User: The target is a DUF3990 domain-containing protein from a Poribacteria bacterium: MYLYHGSKQSFPTLKKRQAHAPPGRPPEEALDAIYLTPDFLFAFACAARPPGTSDMDLIKRLISFDNPDQFDPDETVYIYFVDLTKISDDKKIYIDPWQVAVTENEIIPDKVETYKAGDLWKYYRLVDNWD
The starting design is a 74-residue minibinder: SKEEQLWIAERKAFMTRMAYVQGEISEEEYERLLREVEEEFRRKTGEDVDLSEILERLRRMRMRVDPFGRYAYN

Computed backbone of the complex, before any changes:
Amino acid sequence: MYLYHGSKQSFPTLKKRQAHAPPGRPPEEALDAIYLTPDFLFAFACAARPPGTSDMDLIKRLISFDNPDQFDPDETVYIYFVDLTKISDDKKIYIDPWQVAVTENEIIPDKVETYKAGDLWKYYRLVDNWD
Amino acid sequence: SKEEQLWIAERKAFMTRMAYVQGEISEEEYERLLREVEEEFRRKTGEDVDLSEILERLRRMRMRVDPFGRYAYN
Repeated sequence: MYLYHGSKQSFPTLKKRQAHAPPGRPPEEALDAIYLTPDFLFAFACAARPPGTSDMDLIKRLISFDNPDQFDPDETVYIYFVDLTKISDDKKIYIDPWQVAVTENEIIPDKVETYKAGDLWKYYRLVDNWD
Repeated sequence: SKEEQLWIAERKAFMTRMAYVQGEISEEEYERLLREVEEEFRRKTGEDVDLSEILERLRRMRMRVDPFGRYAYN
């Protein structure tokens, strides 16, 4: 089973870094960790999104941006693949169905795929407001 | 581990719900697949899981990703 990490940056390895979370979120979302997801399209949206806050419905594949005019469809996005079974159980924190925090200092990904940020619209629909 | 098995069960339940909401499976298939997930969890852990309670908690899944890129990615 692969887990994914999406970024606009090319890395030879994934390195842990201090995350931050808004008040009221679980403390596991604010660890010094590498954050992975089993949802490829969630990782993709995280990589492709413009600056600012984004909101996503991961069932209906709806997405909104604070700064939709800053979305650049020609940007390169990188999707890092990590085999879940290669990570020791004591180094994994299962937060929710979309989030695994890995407390290793560094992970060598099993592979990396490249895409254009504009491929996001093959999977997500942009919305202006939420009901 | 039991923690890992619970996470796998929650993930399978969510994927089954997504297929149902998207019209890919019938209500009968949805219910059958959820029972299969519960049976697998019991077989692997010796314990019961209530997927209806888990799916209710996940009913409105909206992920907010702030400008610092900290939520499930870099």
How does it sit?

Advisor: Its first helix lays W7 against target P38, Y94 and V100, and F14 against target I59 and W98. Binder M63 and V65 pair backbone to backbone with the target strand at M56 and S54. All structures and binding effects here are predictions, as none of these binders has been made or assayed.

User: Take that as the template, the best design so far. What does the binder mutation R70L do?

Advisor: Binding is expected to stay about the same. Arginine only grazes the target, while leucine rests against target E29, Y35 and Q99, to no evident benefit.

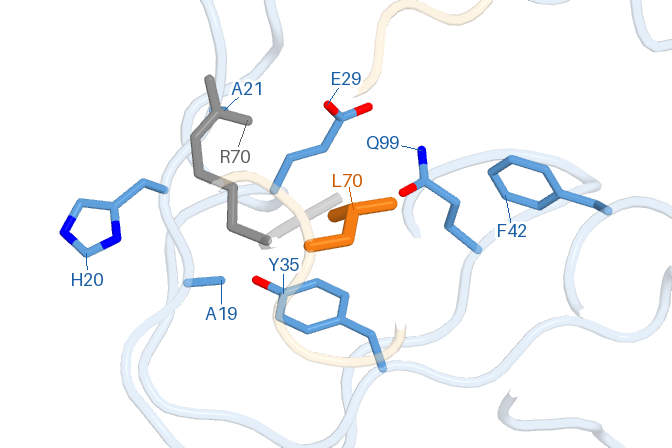
R70L near target E29, Y35 and Q99, with the old side chain gray, the new one orange and target residues blue. In every panel, a dashed line is a polar contact in that particular model; some don't hold up in repeat predictions, and the text doesn't count them.

User: And R62K?

Advisor: This is expected to be a comparable binder. Lysine keeps the positive charge and the contact with target W130, though it leaves target D55.

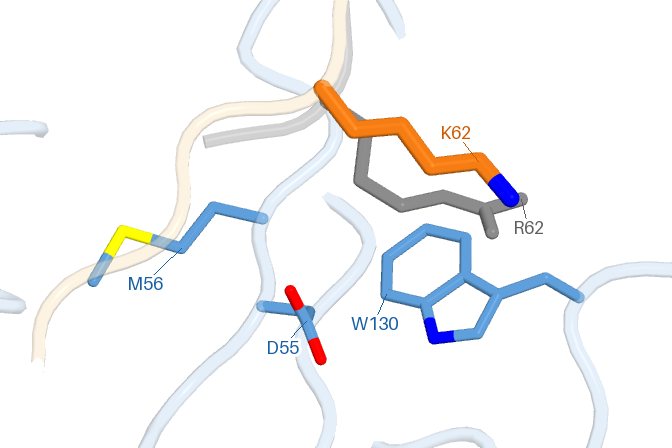
R62K beside target D55, M56 and W130.

User: What about the same swap at R11K?

Advisor: A weaker binder is expected. Arginine lies against target P38 and P97 and hydrogen-bonds to the latter's backbone. The lysine design cannot be placed reliably, so the cause is unclear.

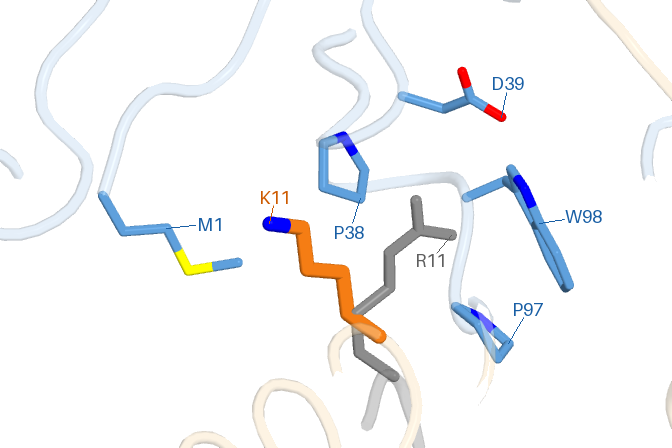
R11K near target P38 and P97.

User: How does V65I fare?

Advisor: Predicted binding hardly moves. Isoleucine preserves the strand pairing and valine's contacts with target F42 and R49, and also reaches target C46 and M56. There seems to be room for its extra carbon.

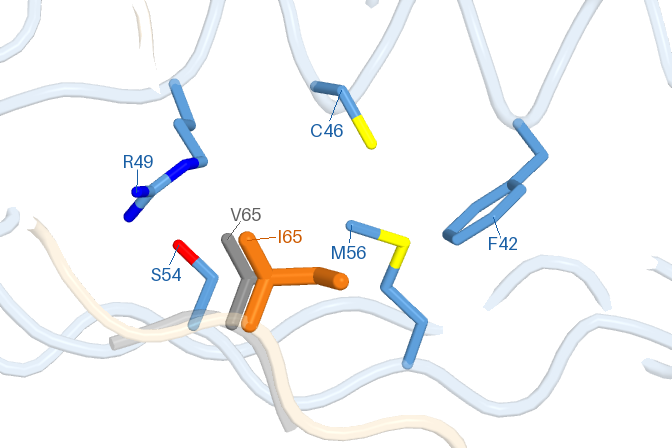
V65I among target F42, C46, R49 and M56.

User: And R11Q/G69N together?

Advisor: The design is expected to match the template. Glutamine touches target M1 and P38 but lacks arginine's hydrogen bond to target P97, suggesting that bond is dispensable. Asparagine gives up glycine's backbone hydrogen bond to target R17.

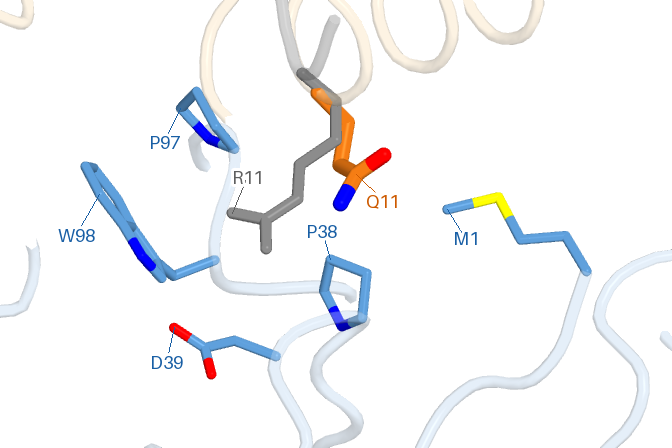
R11Q with target M1, P38 and P97.

User: What happens with E10Y/R11D?

Advisor: It is expected to be a weaker binder. In the template, E10 skims target P97 and R11 bonds to its backbone, but this design has no dependable modelled arrangement. Aspartate might repel nearby target D39, although neither mutation is isolated.

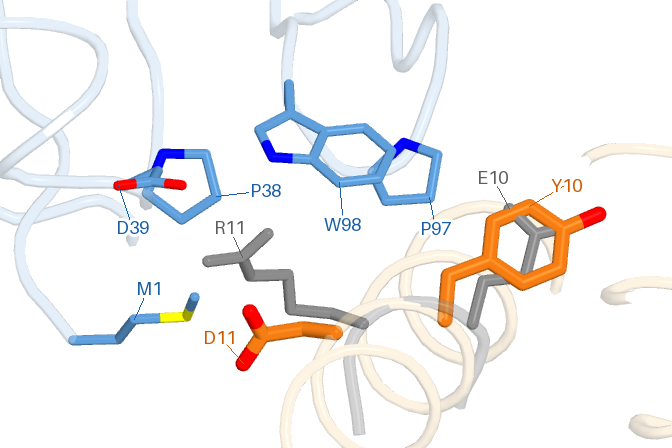
E10Y/R11D overlaid on the template's placement, near target P38, D39 and P97.

User: And E10R/L58R?

Advisor: Little change in affinity is predicted. Neither arginine holds a lasting contact, so binder L58's contacts with target P97 and W98 disappear. The binder shifts, bringing its M15 onto target I59 in place of its F14, which may compensate.

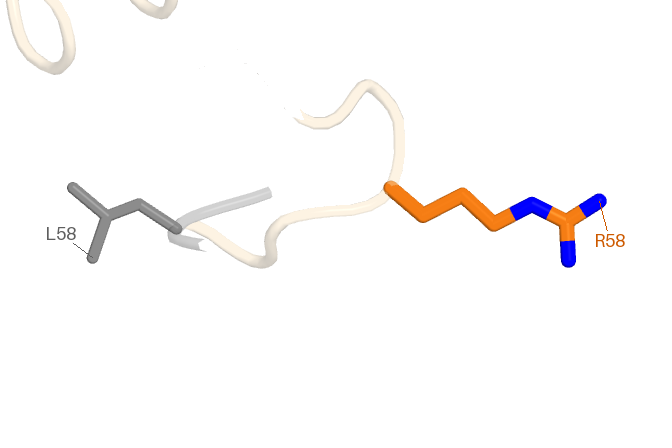
L58R, with the earlier binder superimposed on the new placement.

User: What about V21Y/R62Y?

Advisor: Expected binding remains level. Binder Y21 loses valine's contact with target I59, while binder Y62 stays on target W130 and trades target D55 for M56 and D57. The effects could cancel, or both could be small.

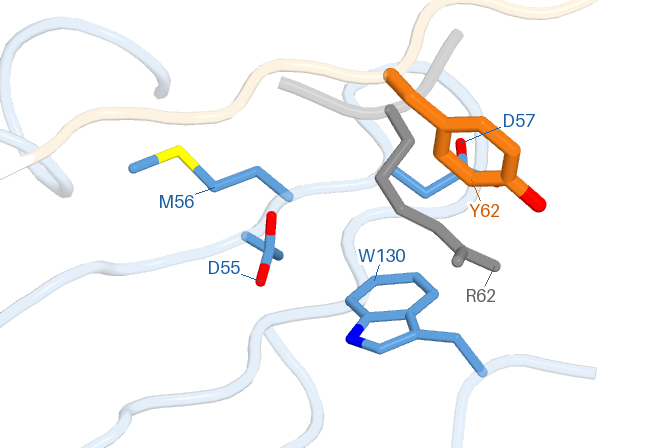
R62Y alongside target M56, D57 and W130.

User: What does W7H do?

Advisor: It gives what is expected to be a weaker binder. Tryptophan spans target M1, P38, Y94 and V100 and hydrogen-bonds to the backbone of target D96. The smaller, more polar histidine probably cannot fill that largely nonpolar site, though its placement is uncertain.

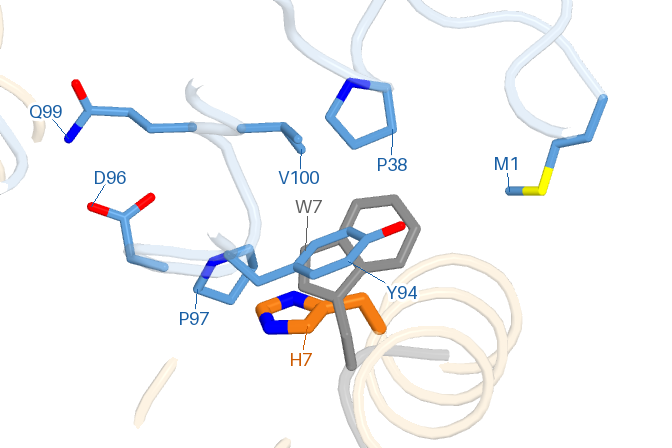
W7H amid target P38, Y94, D96 and V100.

User: And M63I?

Advisor: No real difference is predicted. Isoleucine meets target F42, L58 and W98 just as methionine does, and the backbone stays paired with target M56.

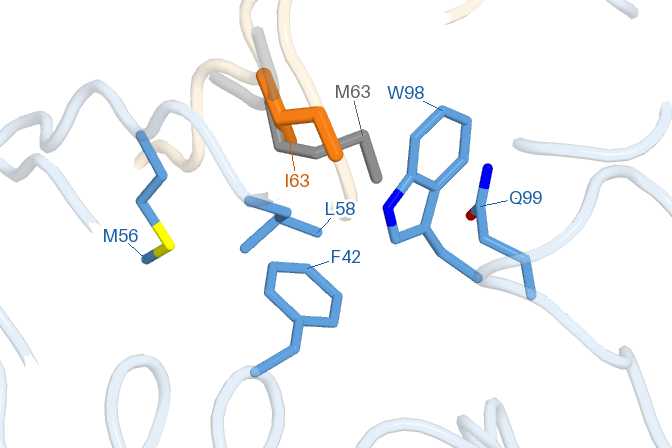
M63I facing target F42, L58 and W98.

User: How about M18V?

Advisor: This is expected to be a stronger binder, and it becomes the template. Both side chains touch target I59, but the binder repositions, with its M63 now nestling against target M56 and its R64 against target D55. The shorter valine may let the strand seat better.

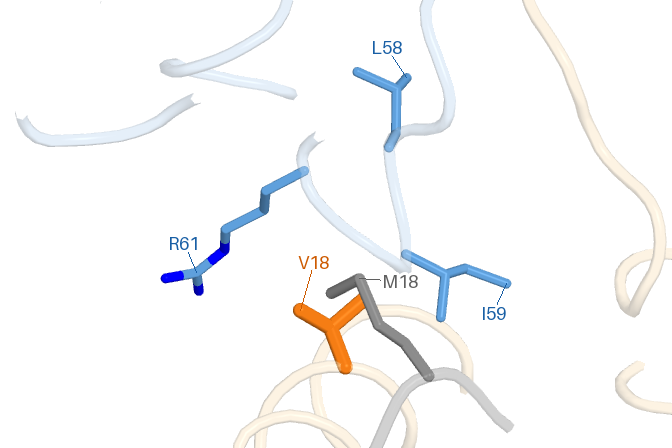
M18V near target L58, I59 and R61.

User: With V18 in place, what does R11V do?

Advisor: A much stronger binder is expected, so the template now carries M18V/R11V. Valine keeps the contacts with target M1, P38 and P97, giving up arginine's hydrogen bond and its salt bridge to target D39. Farther along the helix, binder R17 reaches target I59 and binder Q22 bonds to the backbone of target K60. A compact hydrophobic group plausibly suits this proline-lined patch better than the charged or polar alternatives.

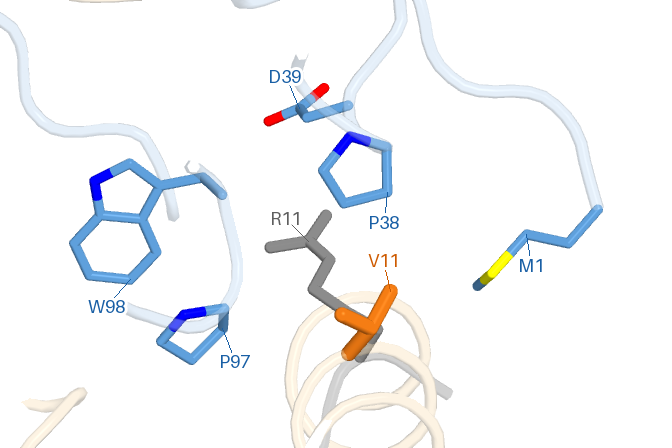
R11V beside target M1, P38, D39 and P97.

User: And R70Y?

Advisor: Predicted affinity is essentially unchanged. Tyrosine exchanges arginine's contacts with target A21 and E29 for one with target Q99. As with leucine, the position seems permissive.

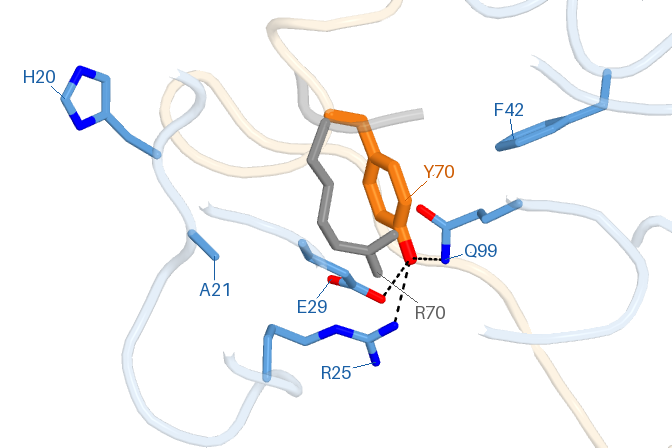
R70Y near target A21, E29 and Q99.

User: What about introducing a charge with M63E?

Advisor: It is expected to bind about as well as the template. Glutamate retains the strand pairing and contacts with target L58 and W98, adding a salt bridge to target R25 and a hydrogen bond to target W98. Repulsion from target E29 and D96 may offset those gains.

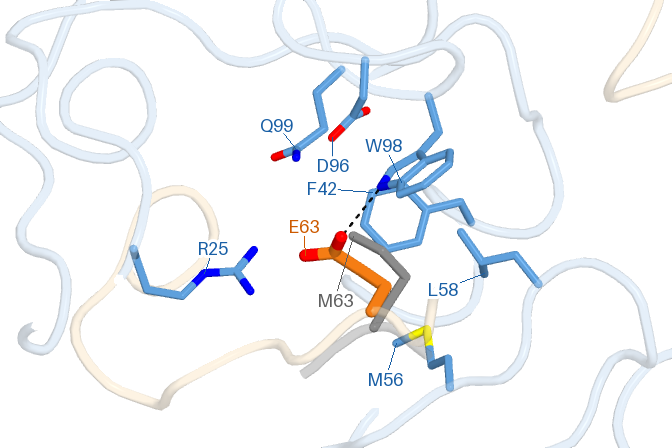
M63E among target R25, L58, D96 and W98.

User: How does F14V/R62P compare?

Advisor: The prediction is roughly a tie. Phenylalanine covers target D39, L58, I59 and W98, whereas valine reaches only target P97 and W98. Proline drops arginine's contact with target W130. Neither large side chain appears essential.

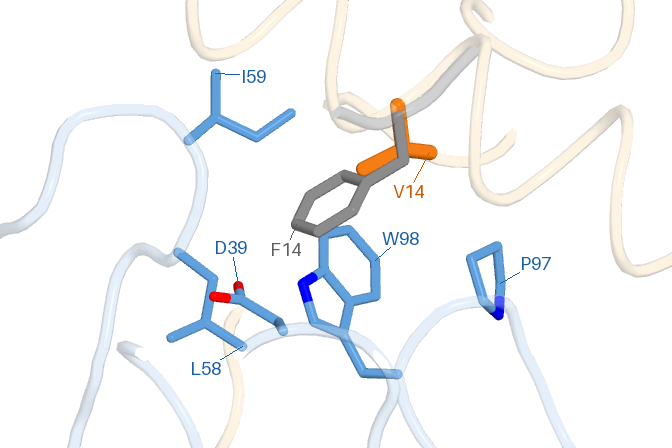
F14V with target I59, P97 and W98.

User: And M15A/R64G?

Advisor: That design is expected to be a weaker binder. Binder M15 only brushes the target, but binder R64 leans on target T53 and forms a salt bridge with target D55. Neither replacement keeps a stable contact. The lost bridge and glycine's flexibility within a strand are plausible causes, though alanine may contribute.

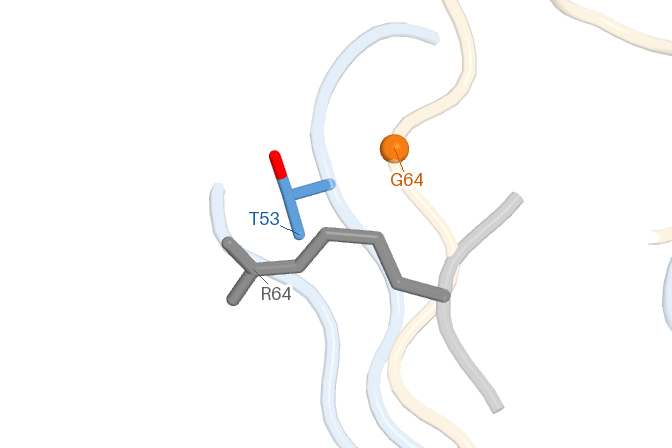
R64G near target T53, with the earlier binder superimposed on the new placement.

User: What does I8V change?

Advisor: Very little, in predicted binding. Isoleucine touches target L84 and the shorter valine scarcely reaches it, so that contact seems minor.

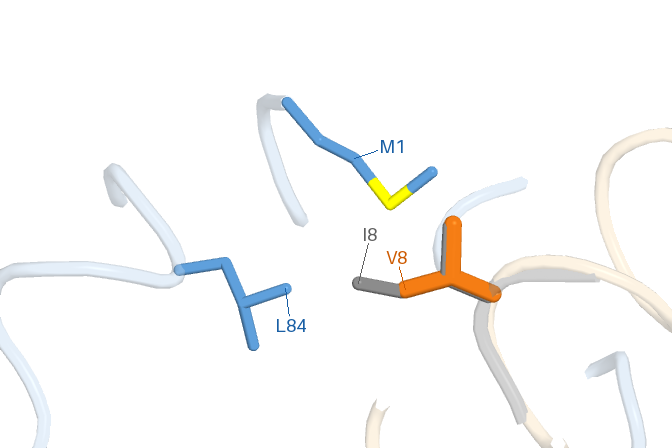
I8V beside target M1 and L84.

User: What about F14A/D66T?

Advisor: This is expected to be a far stronger binder, and both mutations join the template. Of phenylalanine's contacts, alanine keeps only target W98, while threonine preserves aspartate's backbone hydrogen bond to target R49. Binder M15 now meets target W98, and binder M61 pairs its backbone with target L58. Less bulk may let these neighbors settle in, and threonine generally favors strands, but the credit cannot be divided.

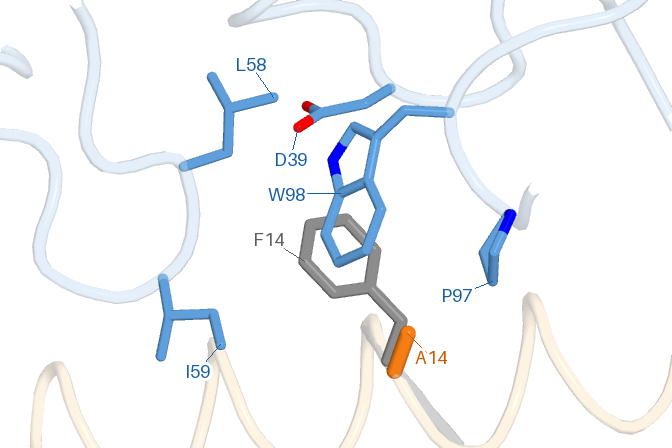
F14A near target L58, I59 and W98.

User: And E10M?

Advisor: An equally good binder is expected, more or less, so the template stays. Methionine lies against target P97, which glutamate hardly reaches, while binder R17 loses contact with target I59.

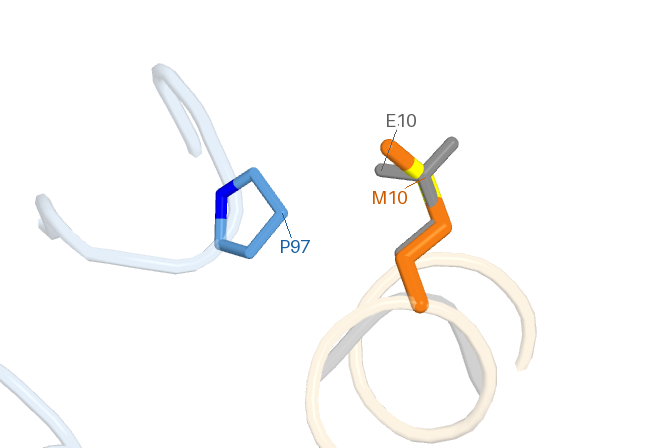
E10M next to target P97.

User: Which design comes out best overall?

Advisor: The one carrying R11V/F14A/M18V/D66T, expected to be a much stronger binder than the start, with a confidently modelled interface: SKEEQLWIAEVKAAMTRVAYVQGEISEEEYERLLREVEEEFRRKTGEDVDLSEILERLRRMRMRVTPFGRYAYN

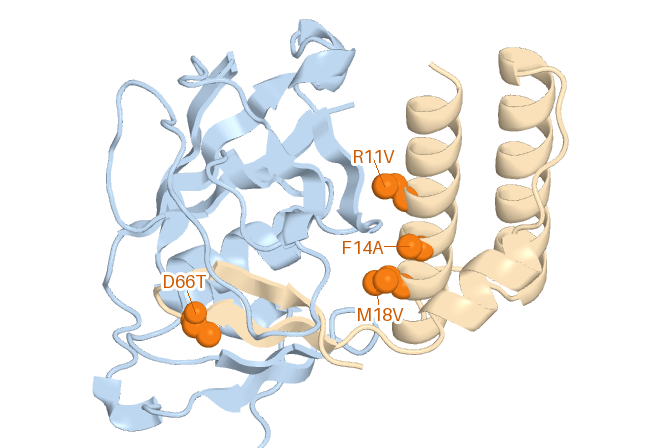
The final complex, with the target pale blue, the binder pale orange and side chains that differ from the start as orange spheres.

User: So what does this target want from a binder?

Advisor: On the binder's helix, the predictions favor a large aromatic at position 7, followed by compact nonpolar residues: valine at 11 against target P38 and P97, and valine at 18 against target I59. Alanine at binder position 14, over target W98, is favored together with threonine at binder position 66.

On the binder's strand, they favor backbone pairing through positions 63 and 65. The first accepts methionine, isoleucine or even glutamate, and the second valine or isoleucine. Between them, binder R64 is probably worth keeping opposite target D55.

They argue against W7H, R11K and the pairs E10Y/R11D and M15A/R64G. Extra contacts alone, as at binder positions 10 and 70, bring no clear predicted gain.